Client: What is the target, and where is the site?

Consultant: It is the SbtR-like C-terminal domain of a transcriptional regulator from Actinomycetes, or a protein containing that domain. The site takes in two helical stretches, the loop between them and the amino-terminal end.

Client: The target sequence is: MVESGIDAVAEAGPALGGSLPPGEALDRWIQRFAELLGTKRGLASALHSGDPAFAGLPDYFTSRLGPALEALLDAARADGAVRGDVDAEEVLHAITVLCRPVPGRGPEYNRRVVGVFVDGLRTRR

The starting 65-residue minibinder is: SPPSDEEIDEIVAALIAKFGIPEDFRDLLKVLVVNAIKSAGKDPKKLRERAEKAARKFKKVLEDD

Modelled complex:
Amino acid sequence: MVESGIDAVAEAGPALGGSLPPGEALDRWIQRFAELLGTKRGLASALHSGDPAFAGLPDYFTSRLGPALEALLDAARADGAVRGDVDAEEVLHAITVLCRPVPGRGPEYNRRVVGVFVDGLRTRR
Amino acid sequence: SPPSDEEIDEIVAALIAKFGIPEDFRDLLKVLVVNAIKSAGKDPKKLRERAEKAARKFKKVLEDD
């Protein structure tokens, strides 16, 4: 039925890229990734915990989500919608850091900060 | 000798059932289990203990939403 995990985010990449202008597709995809981490706050914390039990988690995110992000970012750069000096690894890392739960703040705080970051990716005029 | 990929899949399926881990996290649980059993060396009892510990920790992480 509804795919609400990491696989759903990965599979959304081609769907968004095929149906939206590249800059918008990238923005929508990043928001879905942030929504996943905002919903699964324990998972978001585990990415940065240093606990050996989760040592494979960052590489899994990179291997599963990296290709979708890279394709969307490449298309947005080729379209001139986003800056050319940031790569997929840097964007993915930044999103996971910005989605780390902050004491006293809900997931809406993290989505707002991610939104500011995405605005920063856009080519200025 | 180390477990085959099929034996690992069986372990993961059993852990999903035991701890109620959502199916859309099966592949991630498998990564965590593979990492956990690497640290256990060749002792079958430690392999089972490490795999269960990883799944229990993962379930707790998923409940923290």
């Amino acid at each position: 039925m509804v795919e609400s995990g990491i696989d759903a985010v990965a599979e959304a990449g081609p769907a968004l890229g095929g149906s939206l202008p590249p800059g918008e597709a990238l923005d929508r995809w990043i928001q879905r990734f942030a929504e996943l981490l905002g919903t699964k706050r324990g998972l978001a914390s585990a990415l940065h915990s240093g606990d050996p039990a989760f040592a494979g988690l960052p590489d899994y995110f990179t291997s599963r989500l990296g290709p979708a992000l890279e394709a969307l970012l490449d298309a947005a750069r080729a379209d001139g919608a986003v800056r050319g000096d940031v790569d997929a690894e840097e964007v993915l890392h930044a999103i996971t850091v910005l989605c780390r739960p902050v004491p006293g703040r809900g997931p809406e705080y993290n989505r707002r900060v991610v939104g500011v970051f995405v605005d920063g990716l856009r080519t200025r005029r | 000798s180390p477990p085959s990929d099929e034996e690992i899949d069986e372990i993961v399926a059993a852990l999903i059932a035991k701890f109620g881990i959502p199916e859309d996290f099966r592949d991630l649980l498998k990564v965590l289990v593979v990492n956990a059993i690497k640290s256990a060396g060749k002792d079958p009892k430690k392999l089972r203990e490490r795999a269960e510990k990883a799944a229990r920790k993962f379930k707790k992480v998923l409940e923290d939403d």

What kind of evidence do we have?

Consultant: Structures and binding effects alike are computed, with no experimental test. Each variant is built on the current lead and compared with it.

Client: Imagine the starting binder with D64A+D65N. How does its affinity compare?

Consultant: Predicted affinity is comparable, so the lead stays. The binder's tail gives up Asp64's backbone hydrogen bond to target Gly42 and Asp65's salt bridge to target Lys40, leaving only glancing contacts. Those tail interactions apparently contribute little.

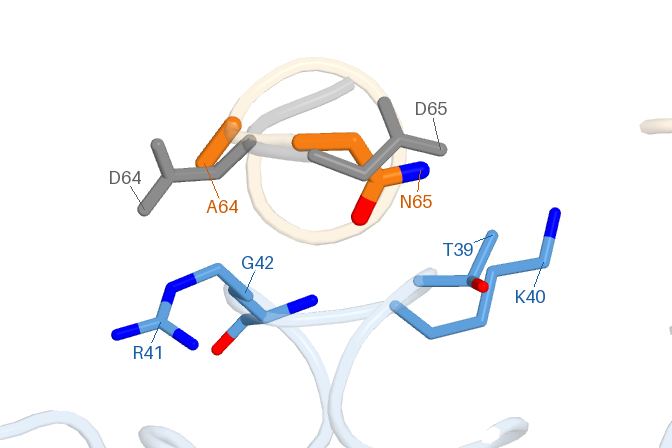
D64A+D65N near target Thr39, Lys40, Arg41 and Gly42, with old side chains gray, new ones orange and target residues blue. Here and below, any dashes link polar atoms that lie close in one sampled model; the text goes by what most predictions agree on, which may be fewer bonds.

Client: Does S39Q+V61A+D65N leave binding better or worse?

Consultant: Better, by prediction, and this becomes the current lead. Binder Gln39 reaches target Pro52 and hydrogen-bonds to its backbone, where serine had no stable contact. In the binder's third helix, Val61 lay against target Gly42, Leu43, Ala46 and Phe54; alanine instead makes backbone hydrogen bonds with Gly42 and Leu43, perhaps because a smaller side chain allows a closer approach. The tail's salt bridge goes, while binder Leu28 gains target Ile6 and Phe61. No single mutation can take the credit.

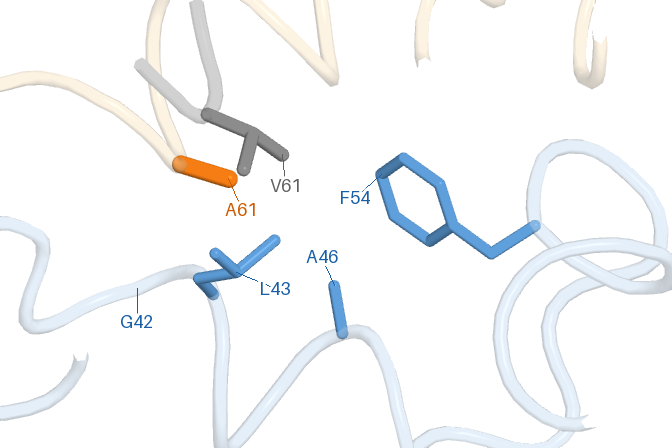
V61A beside target Gly42, Leu43, Ala46 and Phe54.

Client: How does L28F+N35Y+L62F affect the favorability of binding?

Consultant: Predicted favorability drops sharply, and the lead stays. Binder Leu28 sat among target Ile6, Leu57, Tyr60 and Phe61, binder Asn35 hydrogen-bonded to target Pro52's backbone, and binder Leu62 grazed target Lys40. With aromatic rings at all three positions, no reliable bound arrangement emerges. Crowding is plausible, but I cannot assign it to one ring.

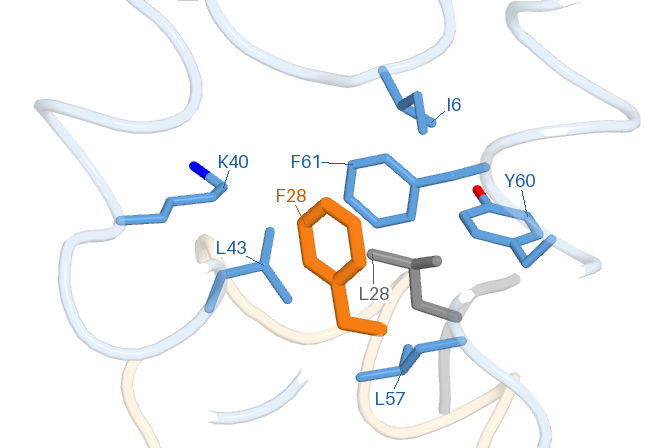
L28F among target Ile6, Leu43, Leu57, Tyr60 and Phe61.

Client: Suppose the only difference is K57R. How does affinity compare?

Consultant: It is predicted to be lower, so lysine stays. Binder Lys57, in the third helix, forms a salt bridge with target Asp51 and rests against target Phe54. Arginine does both too, so the contacts do not explain the loss. Positive charge alone is evidently insufficient.

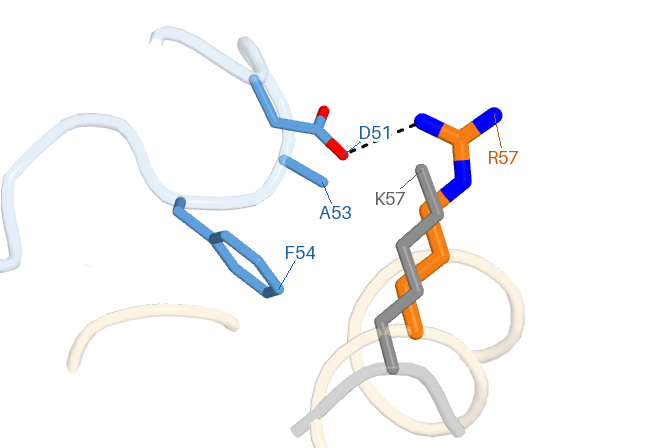
K57R with target Asp51, Ala53 and Phe54.

Client: Is binding better or worse with K57S?

Consultant: Worse in the model, and it is not kept. Serine still touches target Phe54, but it is short and neutral, and the salt bridge to target Asp51 disappears. That probably contributes to the loss.

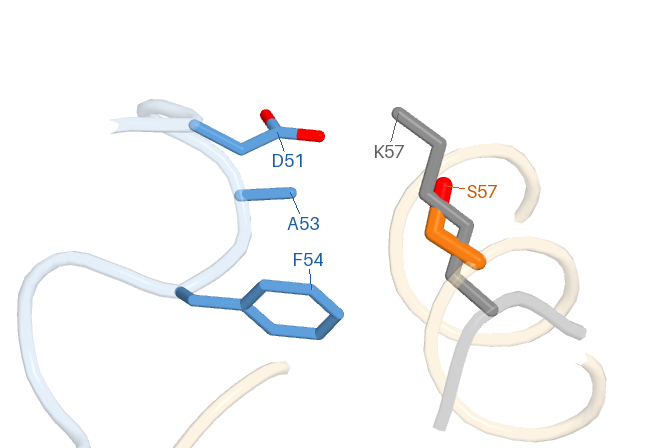
K57S beside target Asp51, Ala53 and Phe54.

Client: What does D24N+K57E do to favorability?

Consultant: Computed favorability goes down, and the lead is unchanged. Binder Glu57 keeps target Phe54 but loses the salt bridge, bringing a negative charge toward target Asp51. In the binder's loop, Asp24 lay against target Val2 and Ser4, whereas asparagine only skims that end of the target. Binder Leu32 also loses target Leu57. Either mutation could contribute.

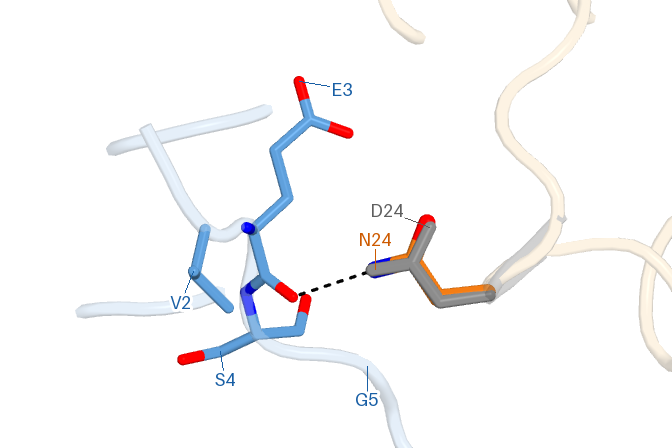
D24N near target Val2, Glu3, Ser4 and Gly5.

Client: Picture the current lead with F58L. Where does its affinity stand?

Consultant: It is predicted to be higher, making this the current lead. Binder Phe58, in the third helix, rested against target Phe54; leucine only brushes that ring and target Leu43. Binder Phe25 also loses target Lys40, and binder Leu28 loses target Ile6 and Phe61. These thinner contacts do not explain the gain, though leucine may let the helices settle more comfortably.

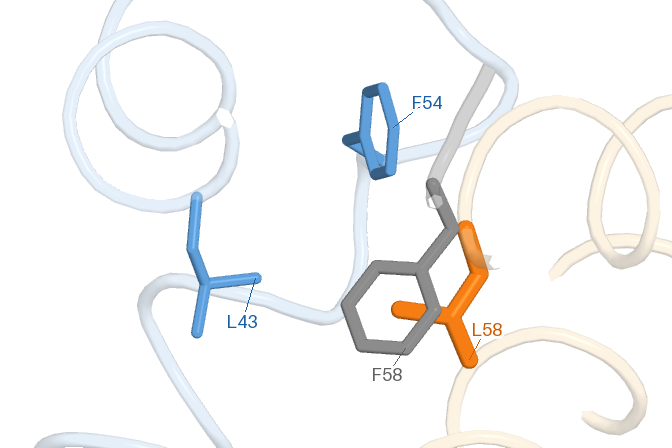
F58L beside target Leu43 and Phe54.

Client: With A61G, does the binder hold the target better or worse than the current lead does?

Consultant: Much worse, according to the prediction, so alanine stays. Glycine retains the backbone hydrogen bond to target Leu43 but no longer nestles against target Gly42. Alanine's methyl group probably fills a small space there, and glycine also tends to destabilize helices.

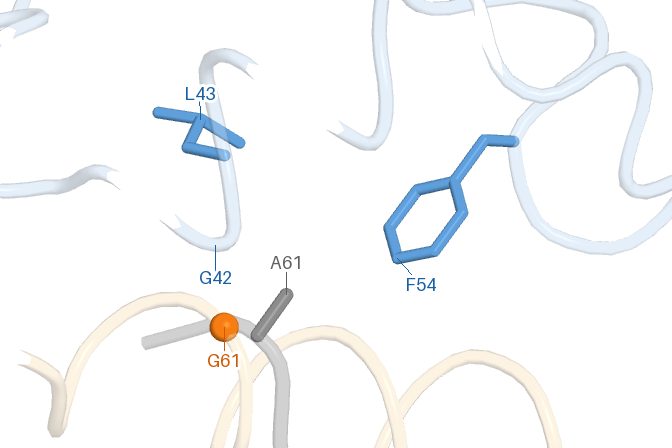
A61G with target Gly42, Leu43 and Phe54.

Client: How is favorability affected by K57D?

Consultant: It falls steeply in the model, and the lead stays. Aspartate touches target Ala53 and Phe54, but replaces the salt bridge with a likely repulsion from target Asp51. Binder Gln39 also loses its hold on target Pro52. New contacts, from binder Asp24 to target Gly5 and binder Ala61 to target Phe54, do not compensate.

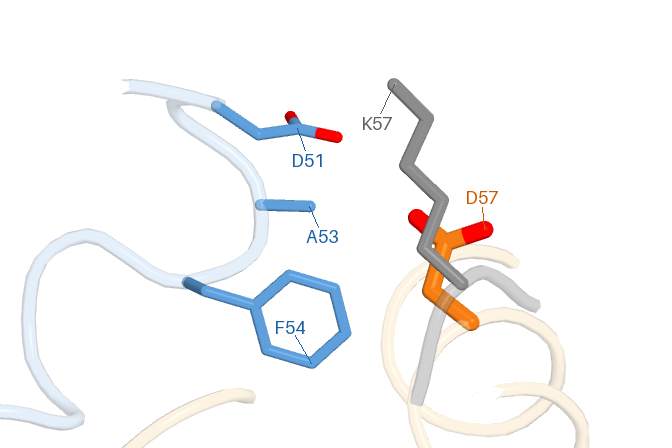
K57D near target Asp51, Ala53 and Phe54.

Client: Take a version with D9N+R48I. How does its affinity compare?

Consultant: Expected affinity is roughly unchanged, so neither is adopted. These positions, in the binder's first and third helices, have no lasting contact with the target before or after, which probably explains the indifference.

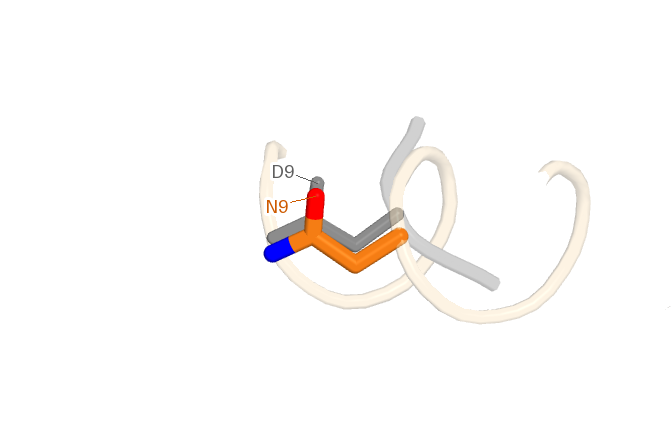
D9N, with no target residue close enough to be drawn.

Client: Is binding better or worse with D27I+L28M+A61N?

Consultant: Far worse by prediction, and the lead stands. Binder Ile27 touches target Tyr60, as aspartate did. Binder Met28 keeps target Leu57 and exchanges Tyr60 for Ile6, Leu43 and Phe61. Binder Asn61 meets target Gly42 and Phe54 but loses the backbone hydrogen bond to Leu43. The whole binder shifts, perhaps to accommodate the larger residue at 61, though the cause is not isolated.

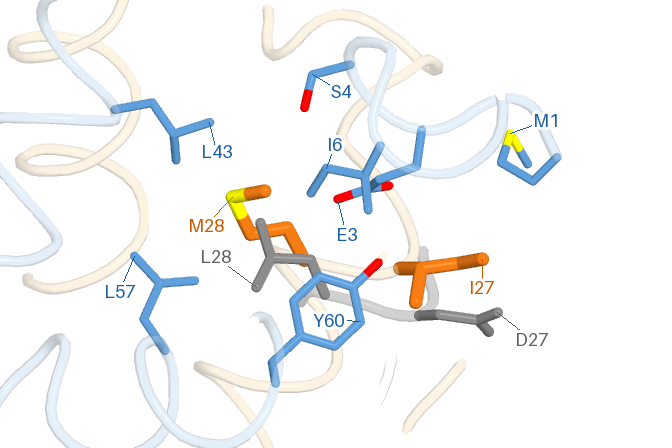
L28M+D27I with target Ile6, Leu43, Leu57 and Tyr60.

Client: What happens to favorability with D24E+F25Y+L32E?

Consultant: Predicted favorability plunges, so none is kept, and the model finds no dependable placement for the binder. Its loop residues Asp24 and Phe25 only grazed the target's amino-terminal end, while its Leu32, in the second helix, lay against target Phe54. Putting a charge on that hydrophobic surface is the likeliest problem, although the other mutations may share the blame.

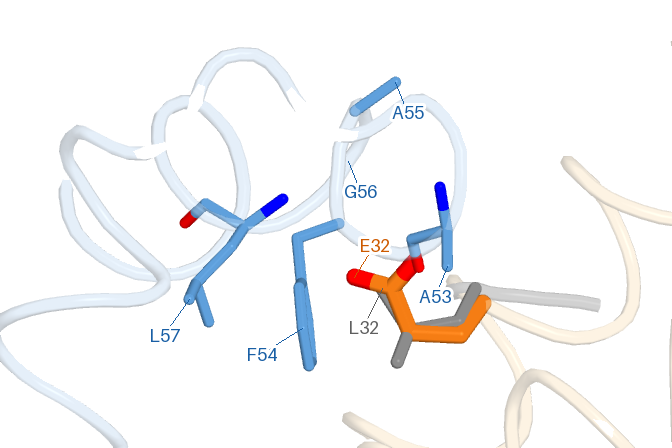
L32E among target Ala53, Phe54, Ala55, Gly56 and Leu57.

Client: Imagine F25E+N35S+E52D. How does affinity compare?

Consultant: Modeled affinity is higher, and this becomes the current lead. Binder Phe25 just skimmed target Ser4, whereas glutamate forms a salt bridge with target Lys40. Binder Ser35 sits more lightly on target Ala55 than asparagine did, and binder position 52 stays clear of the interface. Binder Asp24, Leu28 and Lys57 gain target Val2, Leu43 and Ala53, respectively. The new charge pair is an appealing explanation, but it is not tested alone.

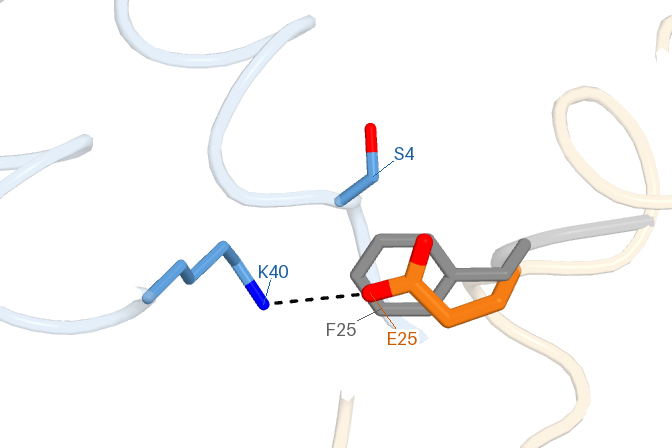
F25E near target Ser4 and Lys40.

Client: Does A61T leave binding better or worse?

Consultant: Much worse in the prediction, so alanine remains. Threonine touches target Gly42 and Phe54 just as alanine does, but binder Leu28, Lys57 and Leu62 lose target Leu57, Ala53 and Leu43, respectively. Its branched side chain may prop the surfaces apart. Alongside the valine, glycine and asparagine results, this suggests room for about a methyl group.

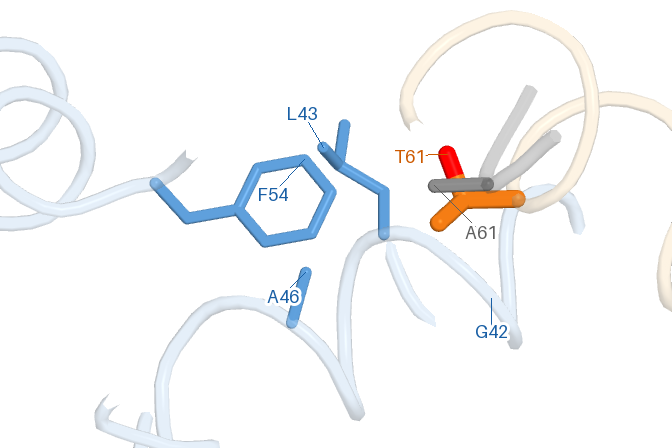
A61T beside target Gly42, Leu43, Ala46 and Phe54.

Client: How does D27E+V31A affect favorability?

Consultant: Computed favorability goes up, giving a new current lead. In the binder's second helix, Asp27 sat near the like-charged target Asp7; glutamate escapes that pairing and brushes target Tyr60. Binder Ala31 keeps Tyr60 but gives up valine's contact with target Gly56, while binder Leu32 gains target Leu57. Less repulsion, a closer fit or both could be responsible.

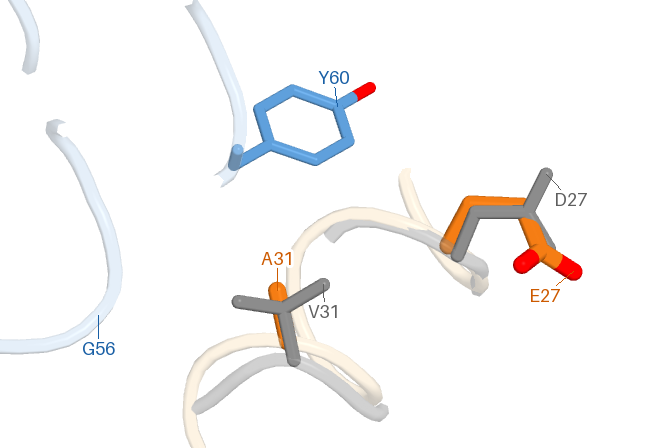
V31A+D27E with target Gly56 and Tyr60.

Client: Suppose the current lead carries A31T+L32V+N65D. How does its affinity compare?

Consultant: It is predicted to be far lower, so the lead holds. Binder Thr31 reaches target Gly56 as well as Tyr60, but the shorter binder Val32 keeps only target Phe54, losing Gly56 and Leu57. Binder Asp65 makes just fleeting contacts, like asparagine. Binder Leu28 also loses target Leu57, and binder Ala61 loses target Phe54. Despite a few new contacts, the hydrophobic center seems to loosen, with no one mutation shown to be responsible.

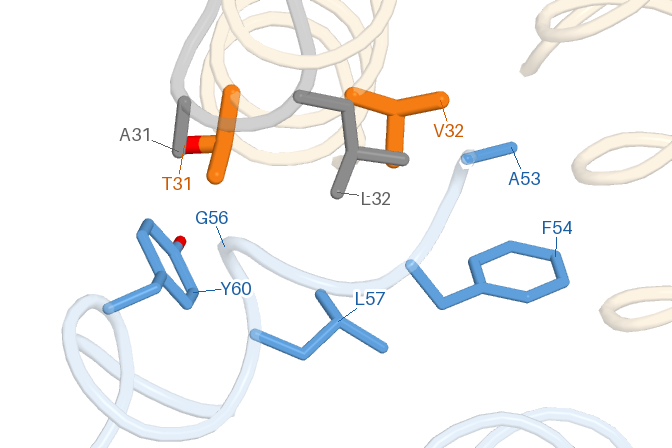
L32V+A31T among target Phe54, Gly56, Leu57 and Tyr60.

Client: Is binding better or worse with S4T+E49R?

Consultant: Neither; predicted binding looks about equal, and the lead stays. Binder position 4, near its amino terminus, and position 49, in its third helix, do not engage the target in either form, so even the charge reversal seems to go unnoticed.

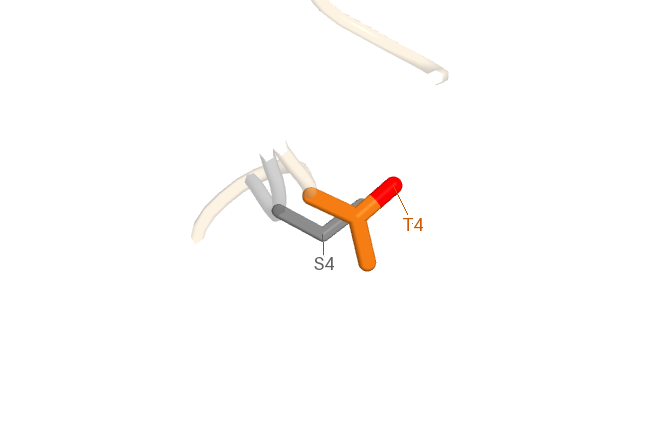
S4T, with no target residue near enough to be drawn.

Client: Which design comes out best overall?

Consultant: The one carrying F25E+D27E+V31A+N35S+S39Q+E52D+F58L+V61A+D65N. It is predicted to bind far better than the start, with a confidently modeled interface.

Its sequence is: SPPSDEEIDEIVAALIAKFGIPEDERELLKALVVSAIKQAGKDPKKLRERADKAARKLKKALEDN

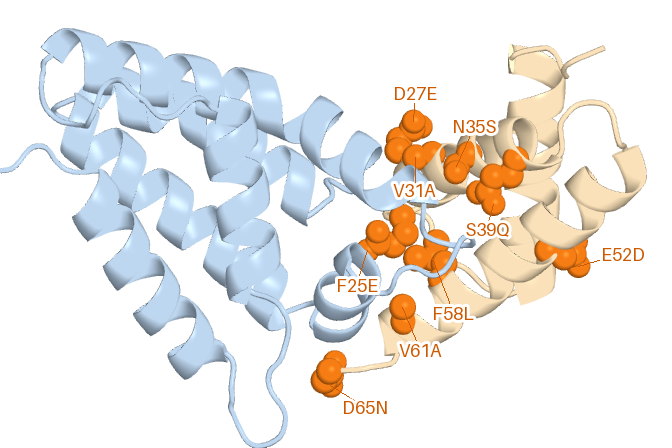
The whole final complex, with the target pale blue, the binder pale orange and side chains that differ from the start as orange spheres.

Client: So what does this target want from a binder?

Consultant: The predictions favor a close-fitting hydrophobic center. Binder Leu28 and Leu32 together cover target Leu43, Phe54, Gly56, Leu57 and Tyr60, with binder Leu62 also against Leu43. Alanine suits binder position 61, facing target Gly42 and Phe54, and leucine beats phenylalanine at 58. Alanine at 31, against target Tyr60, is supported only together with glutamate at 27.

Around that center they favor polar partners, most clearly binder Lys57 for target Asp51. Binder Glu25 pairs with target Lys40, and binder Ser35 and Gln39 hydrogen-bond to the backbones of target Gly56 and Pro52, though each arrives alongside other mutations.

The predictions argue against replacing binder Lys57, especially with aspartate, and against glycine or threonine at 61. More tentatively, they disfavor a charged or shortened side chain at 32, and aromatic rings placed together at 28, 35 and 62. The binder's tail and the positions away from the target appear to matter little.